The target, a response regulator transcription factor from Donghicola (possibly just one domain of it): MSRTIVAIFERNPDHADALVSMLRGFPQLEVLYFQNAERMLEDTAAVDVYVLGLDDMGPDQLEVLHRLRLTKRGQHAGIALCSAKTETDLLQAFEAHDFDSFVSKDWVSPAQLYLAITAALRSARWRLNHKCAVHSMPNLCCKFTEDAPAAAAE

The starting design, a 63-residue minibinder: SPETIALRKQILASYLNDPDPEVAEYARRAYRYAIEHPDDPDLESALEEFVDKLRELLRRQQQ

This is the structural model for those sequences.
Amino acid sequence: MSRTIVAIFERNPDHADALVSMLRGFPQLEVLYFQNAERMLEDTAAVDVYVLGLDDMGPDQLEVLHRLRLTKRGQHAGIALCSAKTETDLLQAFEAHDFDSFVSKDWVSPAQLYLAITAALRSARWRLNHKCAVHSMPNLCCKFTEDAPAAAAE
Amino acid sequence: SPETIALRKQILASYLNDPDPEVAEYARRAYRYAIEHPDDPDLESALEEFVDKLRELLRRQQQ
């Protein structure tokens, strides 16, 4: 039985230890930790979900998200943000930035962190498995599927 | 209880950007209600109903 590989990015090692400890109770998860964004971006592990620990949702903090989404692994993986001080801006953040799920550092618990990870994984798998979403979002479909769907499938 | 309310809000927050637009739209409406009505005496039970409906929407994809 393969485990779900979760990479935690968190600059503060005490916060990182808390997040890793919360996931220890879920044997289906294999947890990797990155303190440094460059190391995470260079790493070749096949990560299923990234958890990005942020201090806030400001542009400097969100830079790591944008850089990760530029990589192939980051495009295919689920991405959950774990951030402080953002509850009132969360709806706007989902419209402006490319991440899959969110958990507040102020209320994070093992159950909430696990939920955010599984929600992000669901989003990533939905993107790989694009049958119904393709028909409900034709502008995206027209670019990739309607012009050459049979050739791609063969 | 405030702990239960926080848990239920976080459940909704996990699906605000779900790729299924029916799930995402429902989660966003429910989450917005919770943020805009923090003093509603029925908030805890309303959130329970929202989470139950959200879970029903998620199960439909197993069809």

The site is largely helical. Hydrophobic target residues such as L91, F94, L115 and W126 lie among charged ones, including E87, E95 and R122. The binder meets them mainly with its first two helices and the loop between. Every structure and change in binding described here comes from computation, not from experiment. Each mutant is compared with the incumbent, the best design so far, beginning with the starting design.

## Mutant 1: D18E

D18, in the binder's loop, rests against target R122 and forms a salt bridge with it. Lengthening it to glutamate leaves predicted binding essentially unchanged. E18 keeps the salt bridge, so either acid seems able to reach the flexible arginine. The starting design remains the incumbent.

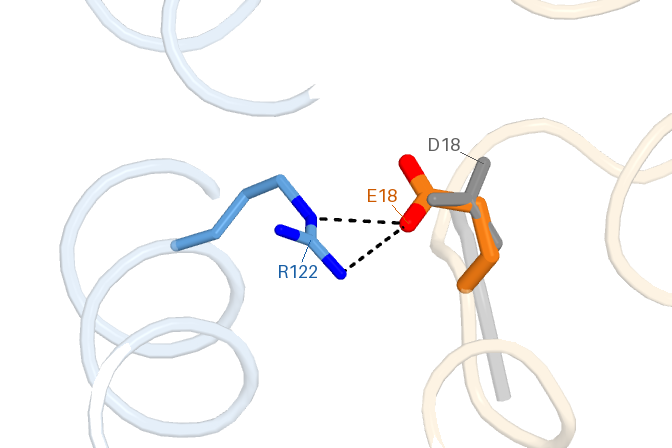
D18E beside target R122, with the old side chain in gray, the new one in orange and target residues in blue. Throughout, dashed lines are the polar contacts of just the one model drawn; a bond that most other predictions lack is treated as absent in the text.

## Mutant 2: D18R

The same aspartate, partner to target R122, now becomes a positively charged arginine. Predicted affinity is lower, and the model cannot place the binder with confidence. The likely cause is that an attraction to R122 has become a repulsion. D18 stays.

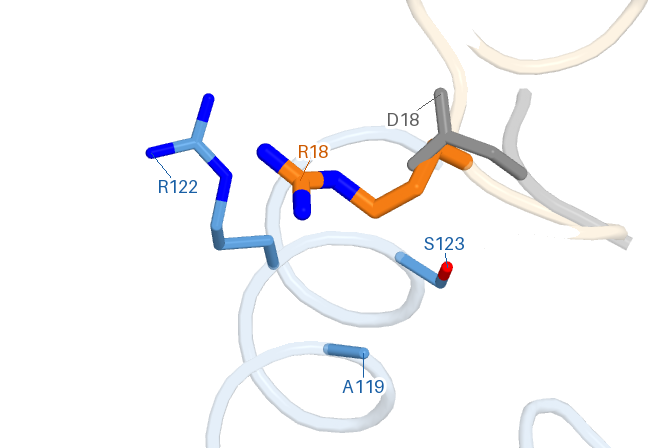
D18R with target A119, R122 and S123.

## Mutant 3: D18W

Tryptophan trades the aspartate's salt bridge to target R122 for a large aromatic ring. Predicted binding is improved, and this mutant becomes the incumbent.

W18 lies against target R122, S123 and W126. Elsewhere, binder Y15 gains a hydrogen bond to R122 and N17 gains one to the backbone of target H97. Q10 reaches target L115, while A6, L7 and S14 lose contacts. Aromatic rings pair well with arginine, and the broader packing may make up for the lost charge, though the other changes could also contribute.

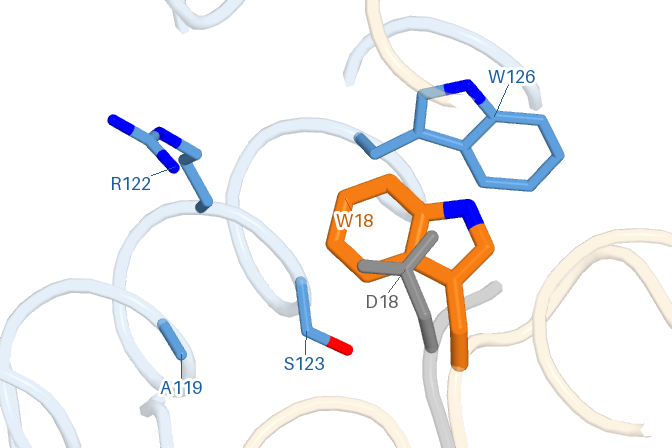
D18W with target A119, R122, S123 and W126.

## Mutant 4: R32D

R32, on the binder's second helix, leans on target L91. Aspartate here is predicted to be severely damaging, and no reliable pose emerges. Arginine's long hydrocarbon stem can cover a leucine, whereas aspartate is short and brings negative charge toward a target helix that carries E87 and E95. R32 is kept.

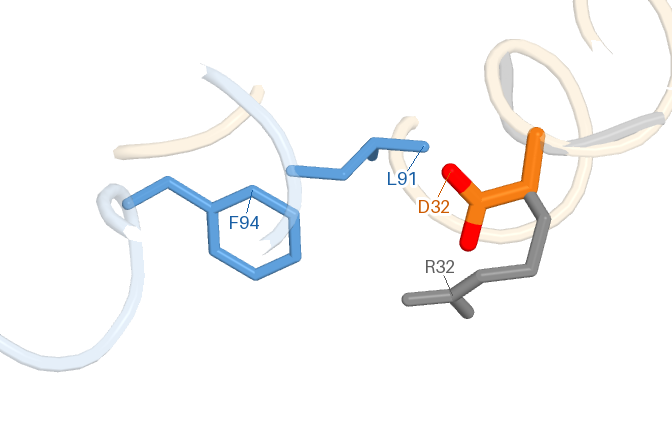
R32D with target L91 and F94.

## Mutant 5: N17H

N17, in the binder's loop, touches target F94 and hydrogen bonds to the backbone of F94, H97 and F99. With histidine, the design is more likely to bind, by the model, and takes over as incumbent.

The pose shifts. H17 still touches F94, but now also contacts target D100 and hydrogen bonds to D100 and S123. Binder L16 and Y31 reach target F102, and the S14 backbone bonds to R122. In exchange, L16 leaves target L90, and Y15 gives up A119 and its bond to R122. Histidine may suit this spot because its ring can both pack and hydrogen bond.

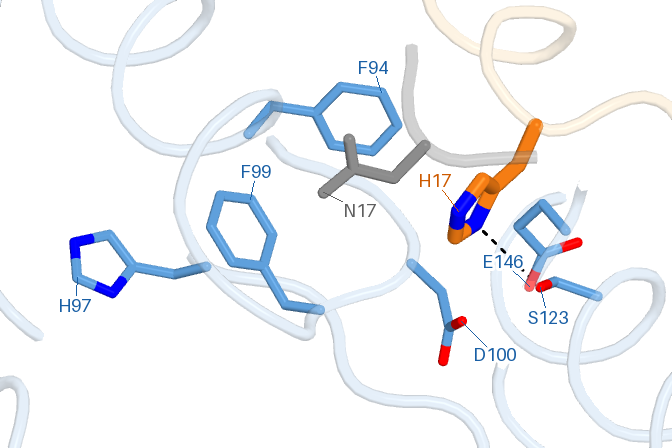
N17H with target F94, H97, F99, D100, S123 and E146.

## Mutant 6: H17A

Alanine removes the ring that touches target F94 and D100 and bonds to D100 and S123. Predicted affinity is far lower, with no trustworthy pose. A methyl group offers little packing and no hydrogen bonds, which probably explains the loss. H17 stays.

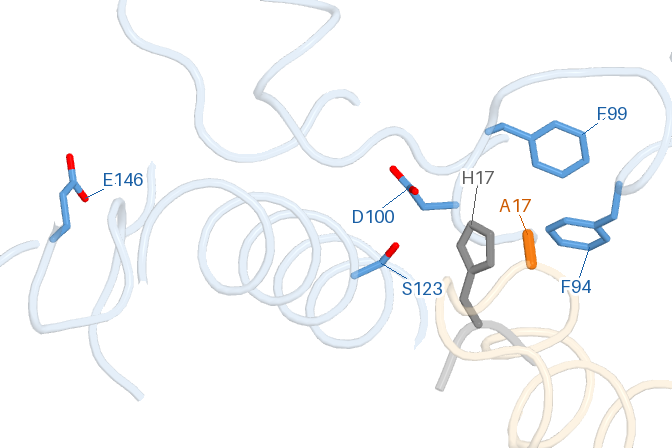
H17A with target F94, F99, D100, S123 and E146.

## Mutant 7: A13L

A13, on the binder's first helix, only grazes target F102. A leucine in its place is predicted to weaken binding greatly, so alanine is retained.

L13 does reach target L90, F94 and F102, but the binder moves. I11 picks up target L115, and Y15 regains A119 and its bond to R122, while L16 and Y31 lose F102 and S14 loses its backbone bond. The extra bulk seems to make its own contacts at the expense of a better overall fit.

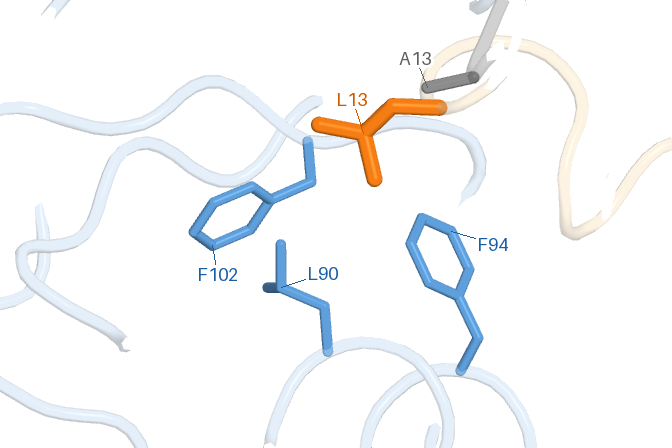
A13L with target L90, F94 and F102.

## Mutant 8: I11F

Also on the first helix, I11 makes only glancing contact with target L115. With phenylalanine, predicted binding is sharply reduced and the binder's placement becomes uncertain. A rigid ring may not fit here, although so light an original contact explains little. The incumbent keeps I11.

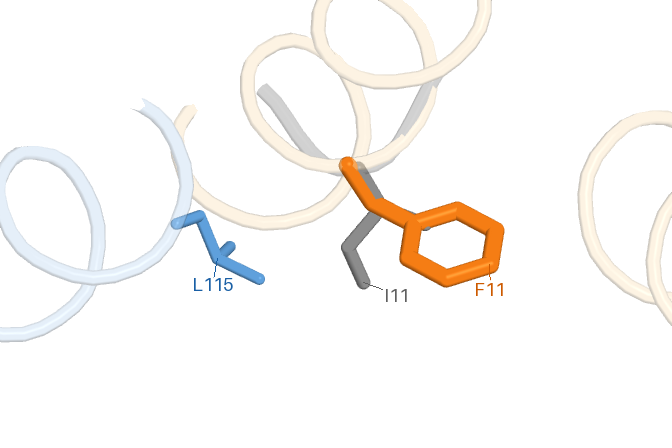
I11F with target L115.

## Mutant 9: H17S

Serine puts a small hydroxyl group where the histidine meets target F94, D100 and S123. The mutant is much less likely to bind, by the model, and has no dependable pose. Taken with alanine, this suggests that position 17 needs reach and bulk, and that polarity alone is not enough. Histidine is retained.

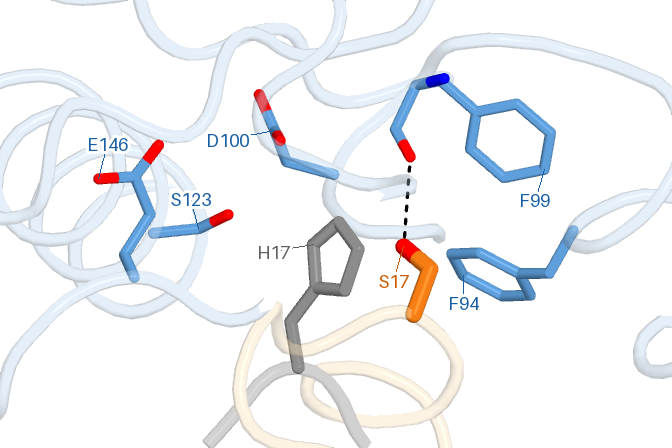
H17S with target F94, F99, D100, S123 and E146.

## Mutant 10: Y15L

In the incumbent, Y15 at the end of the first helix just brushes target R122. Replacing it with leucine is predicted to be very damaging, and the model settles on no clear pose. That faint contact does not account for the effect, but tyrosine hydrogen bonds to R122 in other poses, which leucine's side chain cannot do. Y15 stays.

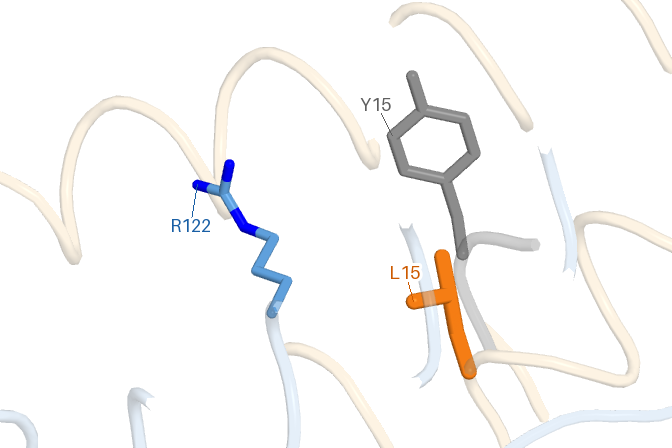
Y15L with target R122.

## Mutant 11: Q10I

Q10, on the first helix, hydrogen bonds to the backbone of target F102 and nestles against V103, Q112 and L115. Isoleucine brings a steep fall in predicted affinity, with no convincing pose. Despite the hydrophobic neighbors, the position probably needs glutamine's length and its amide, which satisfies a backbone group on the target's strand. Q10 is kept.

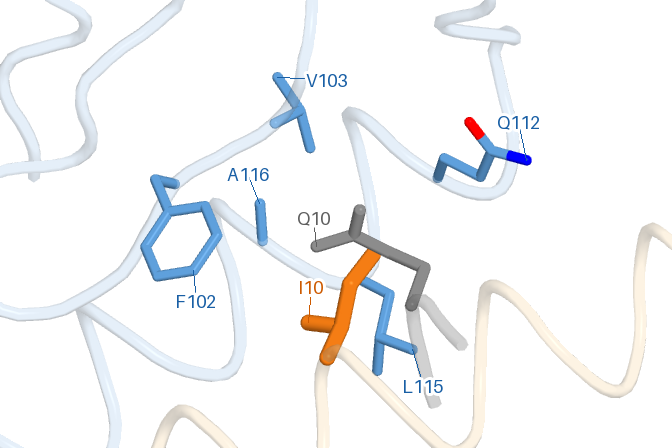
Q10I with target F102, V103, Q112, L115 and A116.

## Mutant 12: K9M

The binder's neighboring K9 forms a salt bridge with target E87, and methionine has a similar shape without the charge. Predicted binding is greatly reduced, and the pose is unresolved. Because the two side chains are so alike in length, the lost charge is the likeliest reason. Lysine remains.

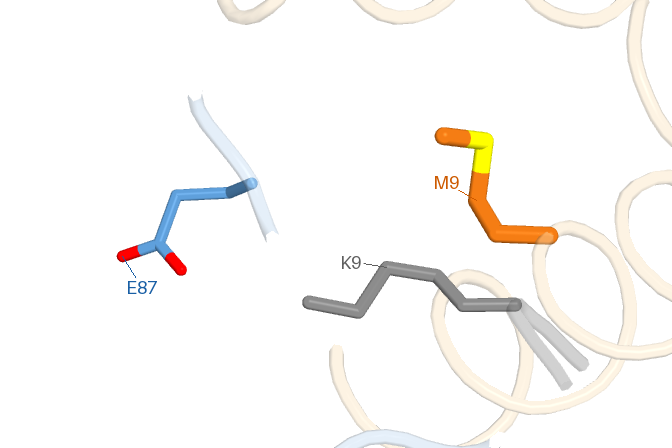
K9M with target E87.

## Mutant 13: S14A

S14, on the first helix, hydrogen bonds to target R122 through its backbone. Removing the side-chain hydroxyl is predicted to be advantageous, and the mutant becomes the incumbent.

A14 sits lightly against target L115, A119 and R122. The pose shifts, bringing binder P2 and A6 onto target W107. Alanine favors helices and needs no polar partner, so it may let this helix settle better on a fairly hydrophobic surface.

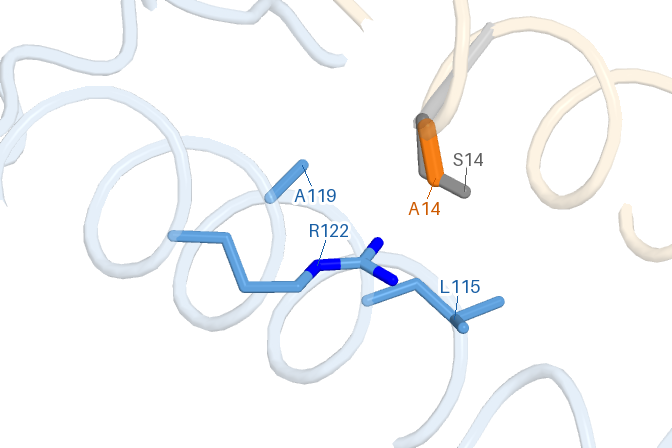
S14A with target L115, A119 and R122.

## Mutant 14: I11M

In the new incumbent, binder I11 rests on target C141. Methionine, longer and more flexible, is predicted to weaken binding substantially. M11 touches target A153 instead, the binder moves, and P2 loses target W107. With phenylalanine also disfavored, isoleucine's compact, branched shape may be what matters, and it is kept.

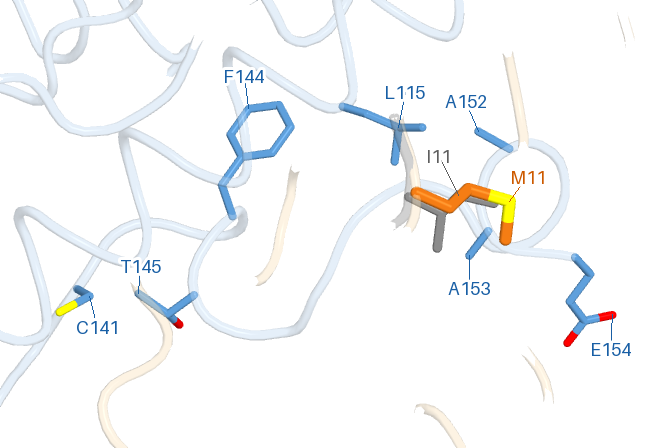
I11M with target L115, C141, F144, T145, A152, A153 and E154.

## Mutant 15: W18D

Binder W18, now packed against target R122 alone, reverts to aspartate. The substitution is predicted to be tolerated, with no clear gain or loss, so the incumbent keeps tryptophan. The pose shifts and D18 restores the salt bridge to R122. Tryptophan's earlier advantage apparently depends on context: with H17 and A14 present, ring packing and charge pairing serve about equally well.

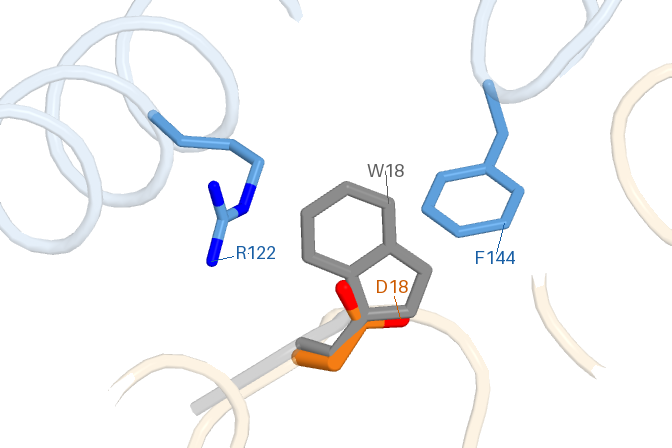
W18D with target R122 and F144.

## Mutant 16: A13L

Binder A13 still has only marginal contact with target F102, and leucine is tried again, this time next to A14. The design is far less likely to bind, by the model, and cannot be placed reliably. The same result in both backgrounds suggests there is little room here for a larger side chain. A13 stays.

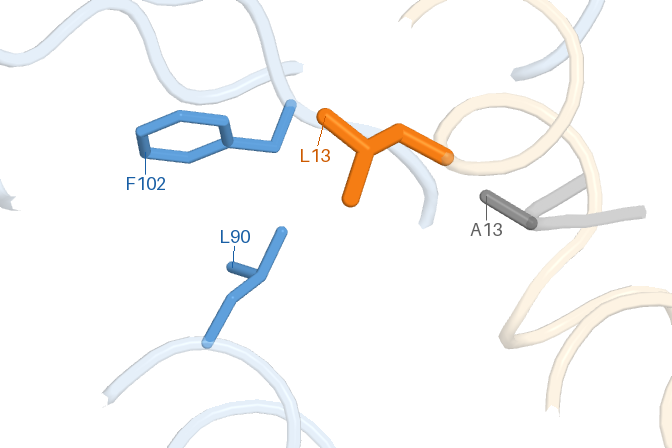
A13L with target L90 and F102.

## What this target wants

The best design overall carries S14A+N17H+D18W: SPETIALRKQILAAYLHWPDPEVAEYARRAYRYAIEHPDDPDLESALEEFVDKLRELLRRQQQ

Its predicted binding is much better than that of the starting design, and its interface is modelled with confidence.

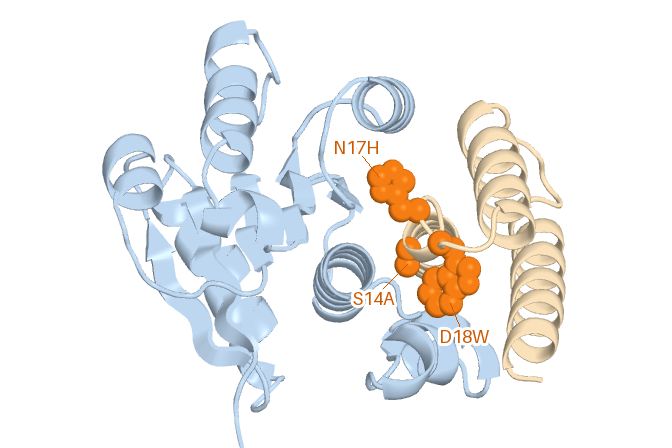
The final complex, with the target in pale blue, the binder in pale orange and the side chains that differ from the start as orange spheres.

The predictions favor a first helix with specific polar anchors: a positive charge at position 9 for target E87, and glutamine at 10 for the backbone of target F102. They also favor isoleucine at 11, near target C141, small alanines at 13 and 14, and tyrosine at 15, which in the final model hydrogen bonds to target R122 and N139.

In the loop, histidine is the preferred residue of those tried at 17. It packs on target F94, although its hydrogen bonds do not persist in the final model. Position 18 can meet target R122 with either tryptophan or an acid. On the second helix, arginine at 32 is strongly preferred to aspartate.

Other contacts complete the modelled interface but were never varied. Binder P2 and A6 touch target W107, and P19 touches W126. L16, Y31 and I35 cover the patch formed by target L91, F94 and F102, while R28 pairs with target E95.

The predictions argue against arginine facing target R122, a small residue at 17, leucine at 13 or 15, phenylalanine or methionine at 11, and hydrophobic replacements for K9 and Q10. A residue that hardly touches this target is not necessarily free to change, and a side chain that gains contacts can still lower predicted binding.